# Mutational analysis of a minibinder against a Lachnospiraceae nitroreductase

The target was a nitroreductase family protein from Lachnospiraceae.

Target sequence: MDIFDTIIKRGSIRRFCPEQIKTDELNKILEAGEMAPIASKNYDSMMITVIQDTTLLRKIGKTVGIYLGKSFIDPLYKAPACVIISGKEYQPFQLGEGNKIPQLNLEYINAGCIIENMTLVATDMGIGSVCITGALYAFTLDNNLLEQLNLPDNFRPLAGMVLGYPQKPLPNRRKRKWKIPVQYH

Starting binder sequence: FFLDLDFDSDDPEFQALMSELKKLLDKVIVKNEPMSPEKDKRAKAAFDRLFDSGSKEDLRKVVDILR

The predicted pose of the binder on its target:
Amino acid sequence: MDIFDTIIKRGSIRRFCPEQIKTDELNKILEAGEMAPIASKNYDSMMITVIQDTTLLRKIGKTVGIYLGKSFIDPLYKAPACVIISGKEYQPFQLGEGNKIPQLNLEYINAGCIIENMTLVATDMGIGSVCITGALYAFTLDNNLLEQLNLPDNFRPLAGMVLGYPQKPLPNRRKRKWKIPVQYH
Amino acid sequence: FFLDLDFDSDDPEFQALMSELKKLLDKVIVKNEPMSPEKDKRAKAAFDRLFDSGSKEDLRKVVDILR
């Protein structure tokens, strides 16, 4: 598939088959994430965690809904695989004195590049995906879940995505009208 | 937020319903207004249908339940 066709076709998928995606398919998706640009080439400041353990996935997916008493909150959409992007949390870089203004947005930029690369490759392979952030609150609400990620010191979950075979073939999408304003100088 | 609601639509009514849904979810999730078990069950079924279809009709049903 042409790269622009894949970009146009990409969309959030929220209904998955329970079957796990094939290992070679997952490996290609992970390779796309590994090829992402990482600020200052600090690759060991980031971590990609793949979760395929059904028990752990169900627990993560239910934690926020149980905490709020609302079962419609399932931020993993019962997907058979979840990928968590984590990164270091350092002291903000400062110029001069005063209030710290974090320049730590770089780790979230890294995470976005990793996720979008993986999303595009998944789409090209007919695999459903959706970017998740709200599911990460499970790790704030339940420290046992956070500990199960076994992250290095000073790492925290930043963003993630879920993956699976879609219940319906990926839809044919049309290019949408531009909505982000573009300005020239 | 806890749910990804990124549906592609240029329909103004769809966009208005989505805006209302985001406000209702702020009340229900962020402010944690209580929800009866019956209402929760209806909401779950309606969200499942909305996630499958992405349709304006299913979006309206979710909004109506949460109101």

All structures and binding effects reported here were computed, not measured.

## 1. Asp40→Trp and Phe47→Val

Both mutations lay in binder helix 2. Asp40 had rested against target Lys70 and hydrogen-bonded to Ser71, while Phe47 had contacted target Phe72. The mutant ranked worse than the starting design, which remained the incumbent.

No reliable bound structure emerged. Tryptophan cannot accept hydrogen bonds through its side chain as aspartate does, and valine has less reach than phenylalanine, so either mutation could have been responsible.

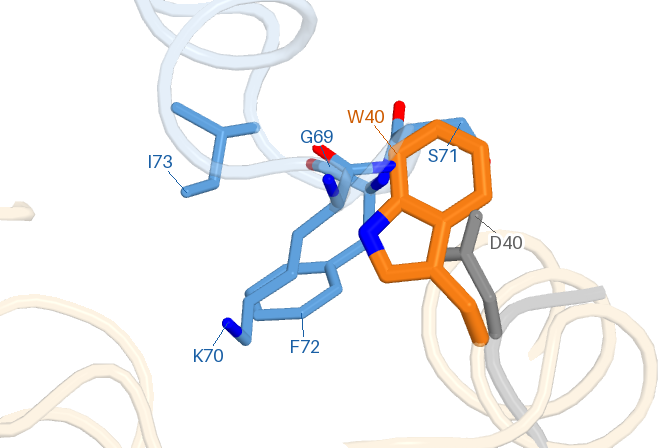
Asp40→Trp laid onto the earlier pose near target Lys70, Ser71 and Phe72, with the old side chain gray, the new one orange and target residues blue. Only one of the repeated predictions is pictured each time, with dashes for its possible hydrogen bonds; only those that persist from model to model count as bonds in the text.

## 2. Asp8→Glu

Asp8, in the binder's N-terminal loop, had formed a salt bridge with target Arg173. Predicted binding was essentially unchanged with glutamate, and the mutation was not kept.

Glu8 made the same bridge, suggesting that the pairing tolerated an extra methylene group. Elsewhere, binder Asn32 lost contact with target Leu68 at no evident cost.

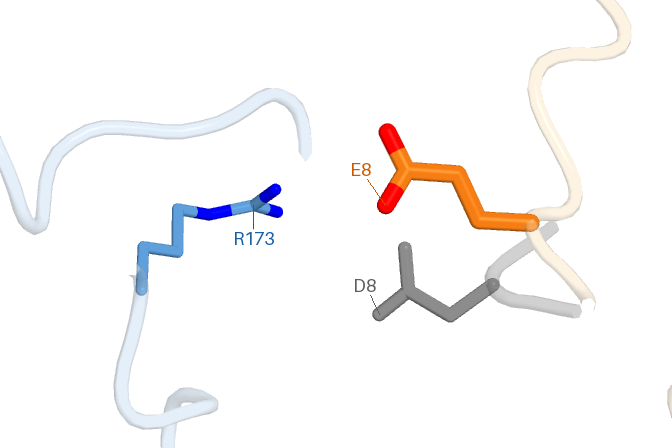
Asp8→Glu and target Arg173, with the old binder laid onto the new pose.

## 3. Ile29→Val

Ile29, in binder helix 1, had lain against target Phe72 and Ile73. The valine mutant ranked about level with the incumbent, so isoleucine stayed.

Val29 reached both target residues, and binder Phe2 gained contacts with target Ile73 and Pro75. The smaller branched side chain apparently covered this hydrophobic patch about as well.

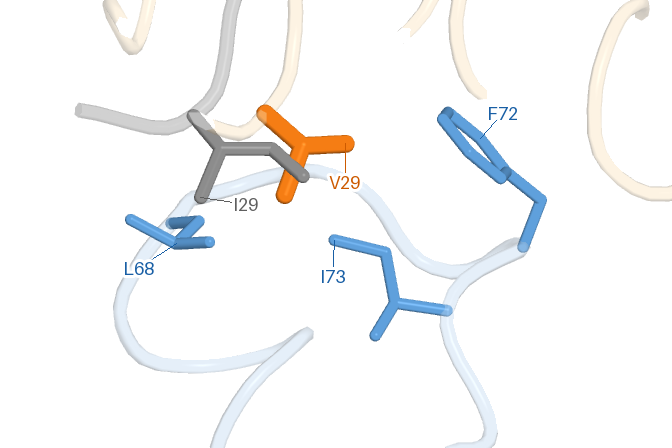
Ile29→Val with target Leu68, Phe72 and Ile73.

## 4. Phe2→Pro

Near the binder's N-terminus, Phe2 had contacted target Val64, Gly134 and Tyr137. Proline was predicted to improve binding, and this mutant became the incumbent.

Pro2 sat against target Ile73 and Gly134, and a backbone hydrogen bond appeared between binder Asp48 and target Arg15. Because proline restricts backbone rotation, it may have held the loop in a favorable shape, outweighing the loss of the aromatic ring.

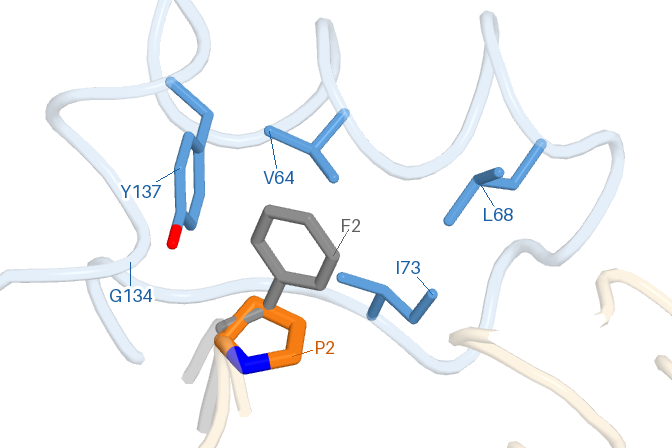
Phe2→Pro with target Val64, Ile73, Gly134 and Tyr137.

## 5. Ala43→Leu

Ala43, in binder helix 2, had touched target Phe72. With leucine in its place the modelled interaction got stronger, and the mutation was carried forward.

Leu43 met the same ring, and binder Asp40 gained a hydrogen bond to the Phe72 backbone. Binder Leu3 and Val28 lost contact with Phe72, as did binder Lys44 with target Ser71. The larger side chain probably filled the space beside the ring better than alanine's methyl group had.

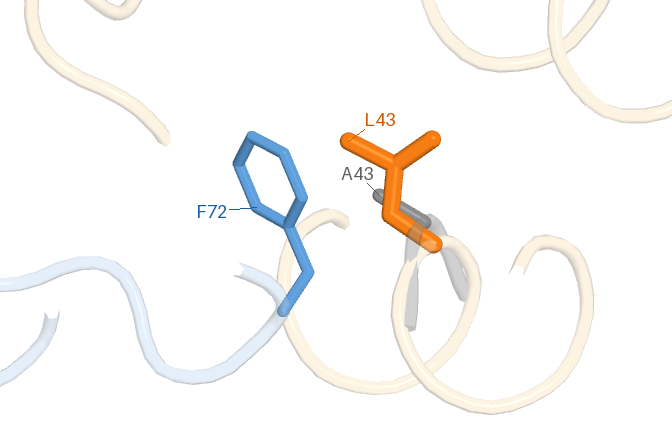
Ala43→Leu with target Phe72.

## 6. Asp52→Tyr

In the incumbent, Asp52 of binder helix 2 had formed a salt bridge with target Lys168. The tyrosine mutant was expected to be a stronger binder and became the new incumbent.

Tyr52 lay against target Arg15, Gln167 and Lys168 and made a backbone hydrogen bond with Lys168. These long polar side chains also offer hydrocarbon surface to an aromatic ring, and the broader contact was probably worth more than the charge pair.

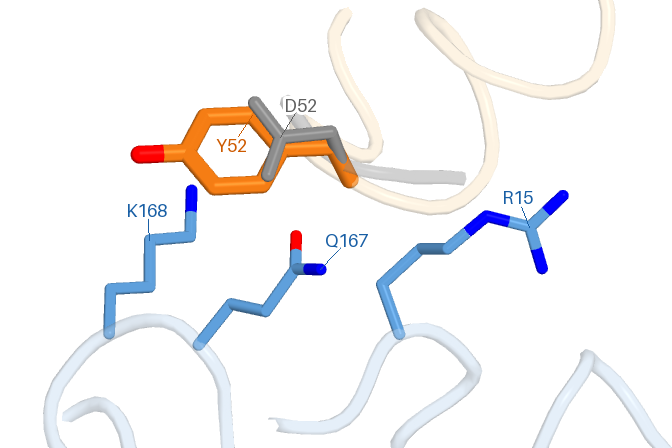
Asp52→Tyr with target Arg15, Gln167 and Lys168.

## 7. Phe51→Gln

Phe51, also in binder helix 2, had nestled against target Arg14, Arg15 and Tyr77. Glutamine was predicted to impair binding severely and was rejected.

The mutant could not be placed on the target with confidence. A flexible amide was probably a poor substitute for a flat ring, which can lie along both arginine and tyrosine side chains.

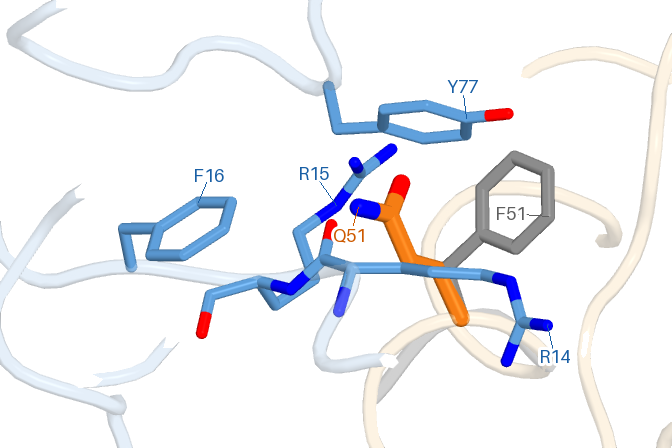
Phe51→Gln laid onto the earlier pose, with target Arg14, Arg15, Phe16 and Tyr77.

## 8. Asp6→Glu

Binder loop residue Asp6 had made a backbone hydrogen bond with target Arg14. The modelled interaction was about as strong with glutamate, and the incumbent stood.

Glu6 kept that bond and added a salt bridge to target Arg10 and a hydrogen bond to Ser12. The cost of desolvating and ordering a longer charged side chain may have cancelled these gains.

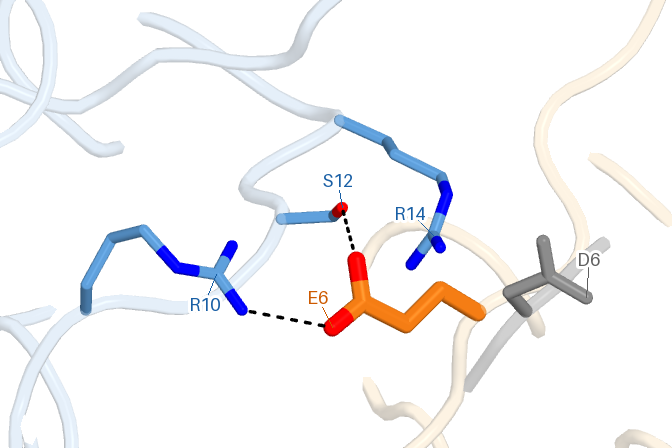
Asp6→Glu with target Arg10, Ser12 and Arg14.

## 9. Asp4→Glu

Asp4, in the same binder loop, had formed a salt bridge with target Arg14, a hydrogen bond with Ser12 and backbone hydrogen bonds with Arg14 and Tyr77, while also touching Val130. The glutamate mutant ranked far worse and was discarded.

Its binding mode was too uncertain to assign contacts. Since the charge was conserved, the likely problem was length: this closely surrounded site may have had no room for another methylene group.

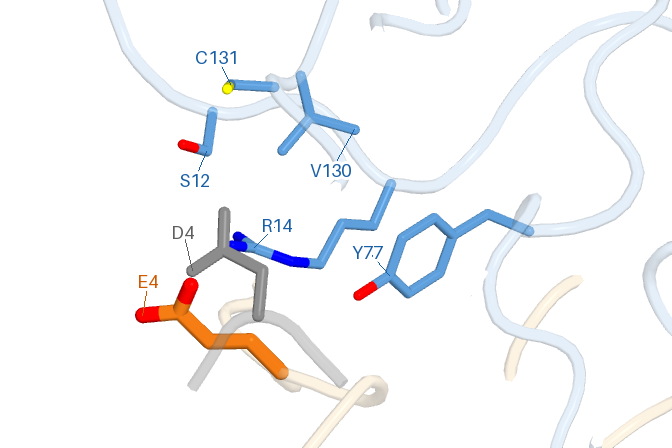
Asp4→Glu with target Ser12, Arg14, Tyr77 and Val130.

## 10. Asp8→Glu

This loop mutation recurred in the current incumbent, where binder Asp8 still paired with target Arg173. Once more the ranking hardly moved, and aspartate was retained.

Glu8 preserved the salt bridge, consistent with a site that accepted an acid of either length.

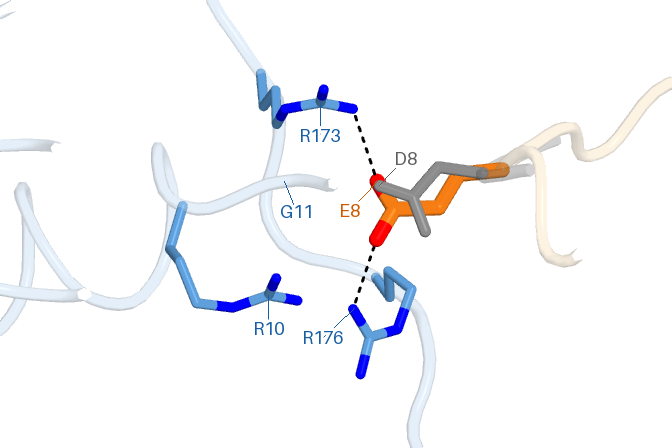
Asp8→Glu with target Arg10, Gly11, Arg173 and Arg176.

## 11. Met35→Ile and Leu50→Phe

Met35, in the loop between binder helices 1 and 2, had contacted target Phe72, whereas Leu50 in helix 2 had made no consistent target contact. Together the mutations were predicted to improve binding, and both entered the incumbent.

Ile35 reached target Lys70 as well as Phe72, while Phe50 remained outside the interface. Binder Asp4 lost its hydrogen bond to target Ser12, its salt bridge to Arg14 and its contact with Val130, suggesting that these particular interactions were dispensable. Isoleucine may have fitted the target loop better, or phenylalanine may have adjusted the binder's internal packing, but neither was tested alone.

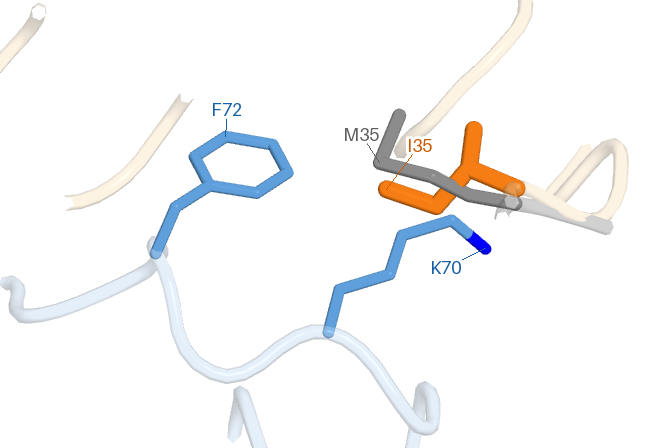
Met35→Ile with target Lys70 and Phe72.

## 12. Ile29→Tyr and Lys44→Thr

Ile29 in binder helix 1 had touched target Ile73, and Lys44 in helix 2 had touched target Phe72. The modelled interaction got weaker in the double mutant, and neither mutation was kept.

Tyr29 contacted target Leu68, Lys70 and Phe72 instead of Ile73, while Thr44 still met Phe72, now joined by binder Asp40. At the binder's N-terminus, Phe1 lost a backbone hydrogen bond with target Tyr137, Pro2 traded target Val64 and Ile73 for Gly134, and Leu3 reached Ile73. The bulky tyrosine may have displaced this segment, although threonine, a poor helix former, could also have contributed.

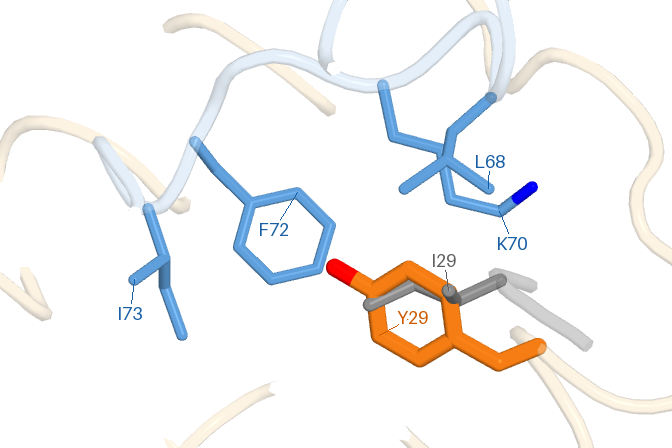
Ile29→Tyr with target Leu68, Lys70, Phe72 and Ile73.

## 13. Lys22→Leu

Lys22, in binder helix 1, had made no persistent contact with the target. The leucine mutant ranked better and replaced the incumbent.

Leu22 likewise stayed off the interface. However, binder Phe1 settled against target Phe72, Ile73 and Pro75 and gave up its backbone hydrogen bond with Tyr137, while binder Pro2 left target Val64 and Ile73. The benefit was presumably indirect, perhaps through steadier packing within the binder, but the contacts did not establish a mechanism.

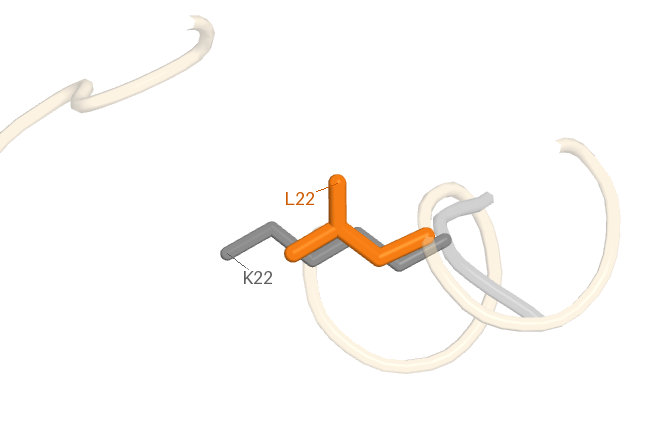
Lys22→Leu, with no target residue near enough to be drawn.

## 14. Phe51→Thr

Phe51 in binder helix 2 had kept its contacts with target Arg14, Arg15 and Tyr77. With threonine there, the design was expected to be a much weaker binder, and the incumbent was unchanged.

Thr51 reached only Arg14. Binder Phe1 and Asp4 lost hydrogen bonds with target Thr133, and binder Leu3 lost contact with it, although binder Asp48 gained a backbone hydrogen bond with target Arg15. Together with the glutamine result, this suggested that smaller polar residues could not replace the ring.

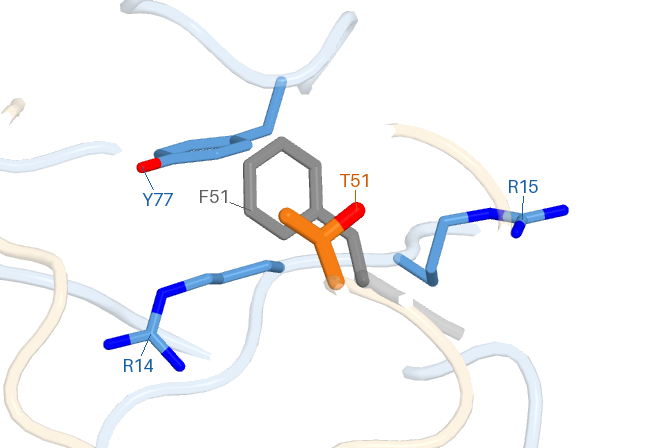
Phe51→Thr with target Arg14, Arg15 and Tyr77.

## 15. Phe1→Gly and Asn32→Gly

Both positions lay in binder loops. Phe1 had contacted target Phe72, Ile73, Pro75 and Tyr77 and made a backbone hydrogen bond with Thr133. Asn32 had touched target Leu68 and hydrogen-bonded to Lys70. The pair was predicted to impair binding greatly and was not adopted.

Gly1 only grazed target Thr133 and Gly134, and Gly32 scarcely reached Lys70. Binder Leu3 moved from target Thr133 to Ile73, and binder Asp4 left target Tyr77 for Ile132 and the Gly134 backbone. Lost side-chain contacts and added flexibility were plausible causes, but the share of each mutation was unresolved.

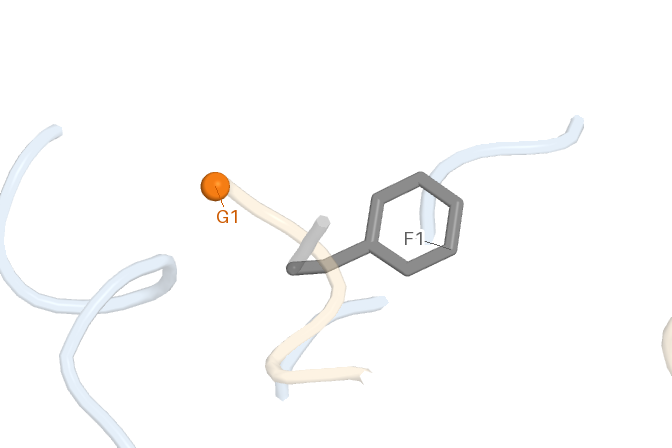
Phe1→Gly with the old binder laid onto the new pose and no target residue near enough to be drawn.

## Final design and interface requirements

The best design overall was mutant 13, which carried Phe2→Pro, Lys22→Leu, Met35→Ile, Ala43→Leu, Leu50→Phe and Asp52→Tyr. It ranked far better than the starting design, and its interface was predicted with confidence.

Final binder sequence: FPLDLDFDSDDPEFQALMSELLKLLDKVIVKNEPISPEKDKRLKAAFDRFFYSGSKEDLRKVVDILR

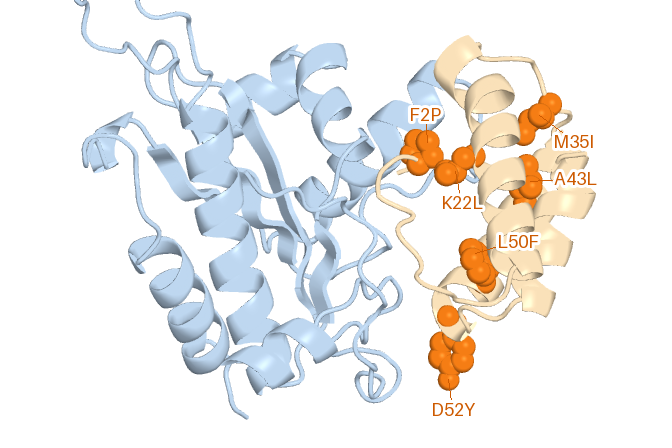
The final complex, with the target pale blue, the binder pale orange and side chains that differ from the start as orange spheres.

The predictions favored a largely hydrophobic cradle around target Phe72, formed by binder Phe1, Leu25, Val28, Ile35, Leu43 and Phe47, with leucine preferred to alanine at position 43. Beside it, binder position 29 accepted isoleucine or valine against target Ile73. Binder Val28, Asn32, Glu33 and Asp40 supplied hydrogen bonds along the same target loop, from Lys70 to Phe72.

At the basic patch around target Arg14, Arg15 and Lys168, the predictions favored aromatic residues at binder positions 51 and 52. Position 4 called for the short aspartate, which ended up hydrogen-bonded to target Arg14, Tyr77 and Thr133, whereas positions 6 and 8 accepted either acid. Binder Pro2 and Leu22 were also favored despite lacking steady contacts in the final model, possibly because they shaped the binder itself.

The predictions argued most clearly against lengthening binder Asp4 or replacing Phe51 with a smaller polar residue. They also disfavored Gly1 with Gly32 strongly, and Trp40 with Val47 and Tyr29 with Thr44 less severely, although these were assessed only as pairs.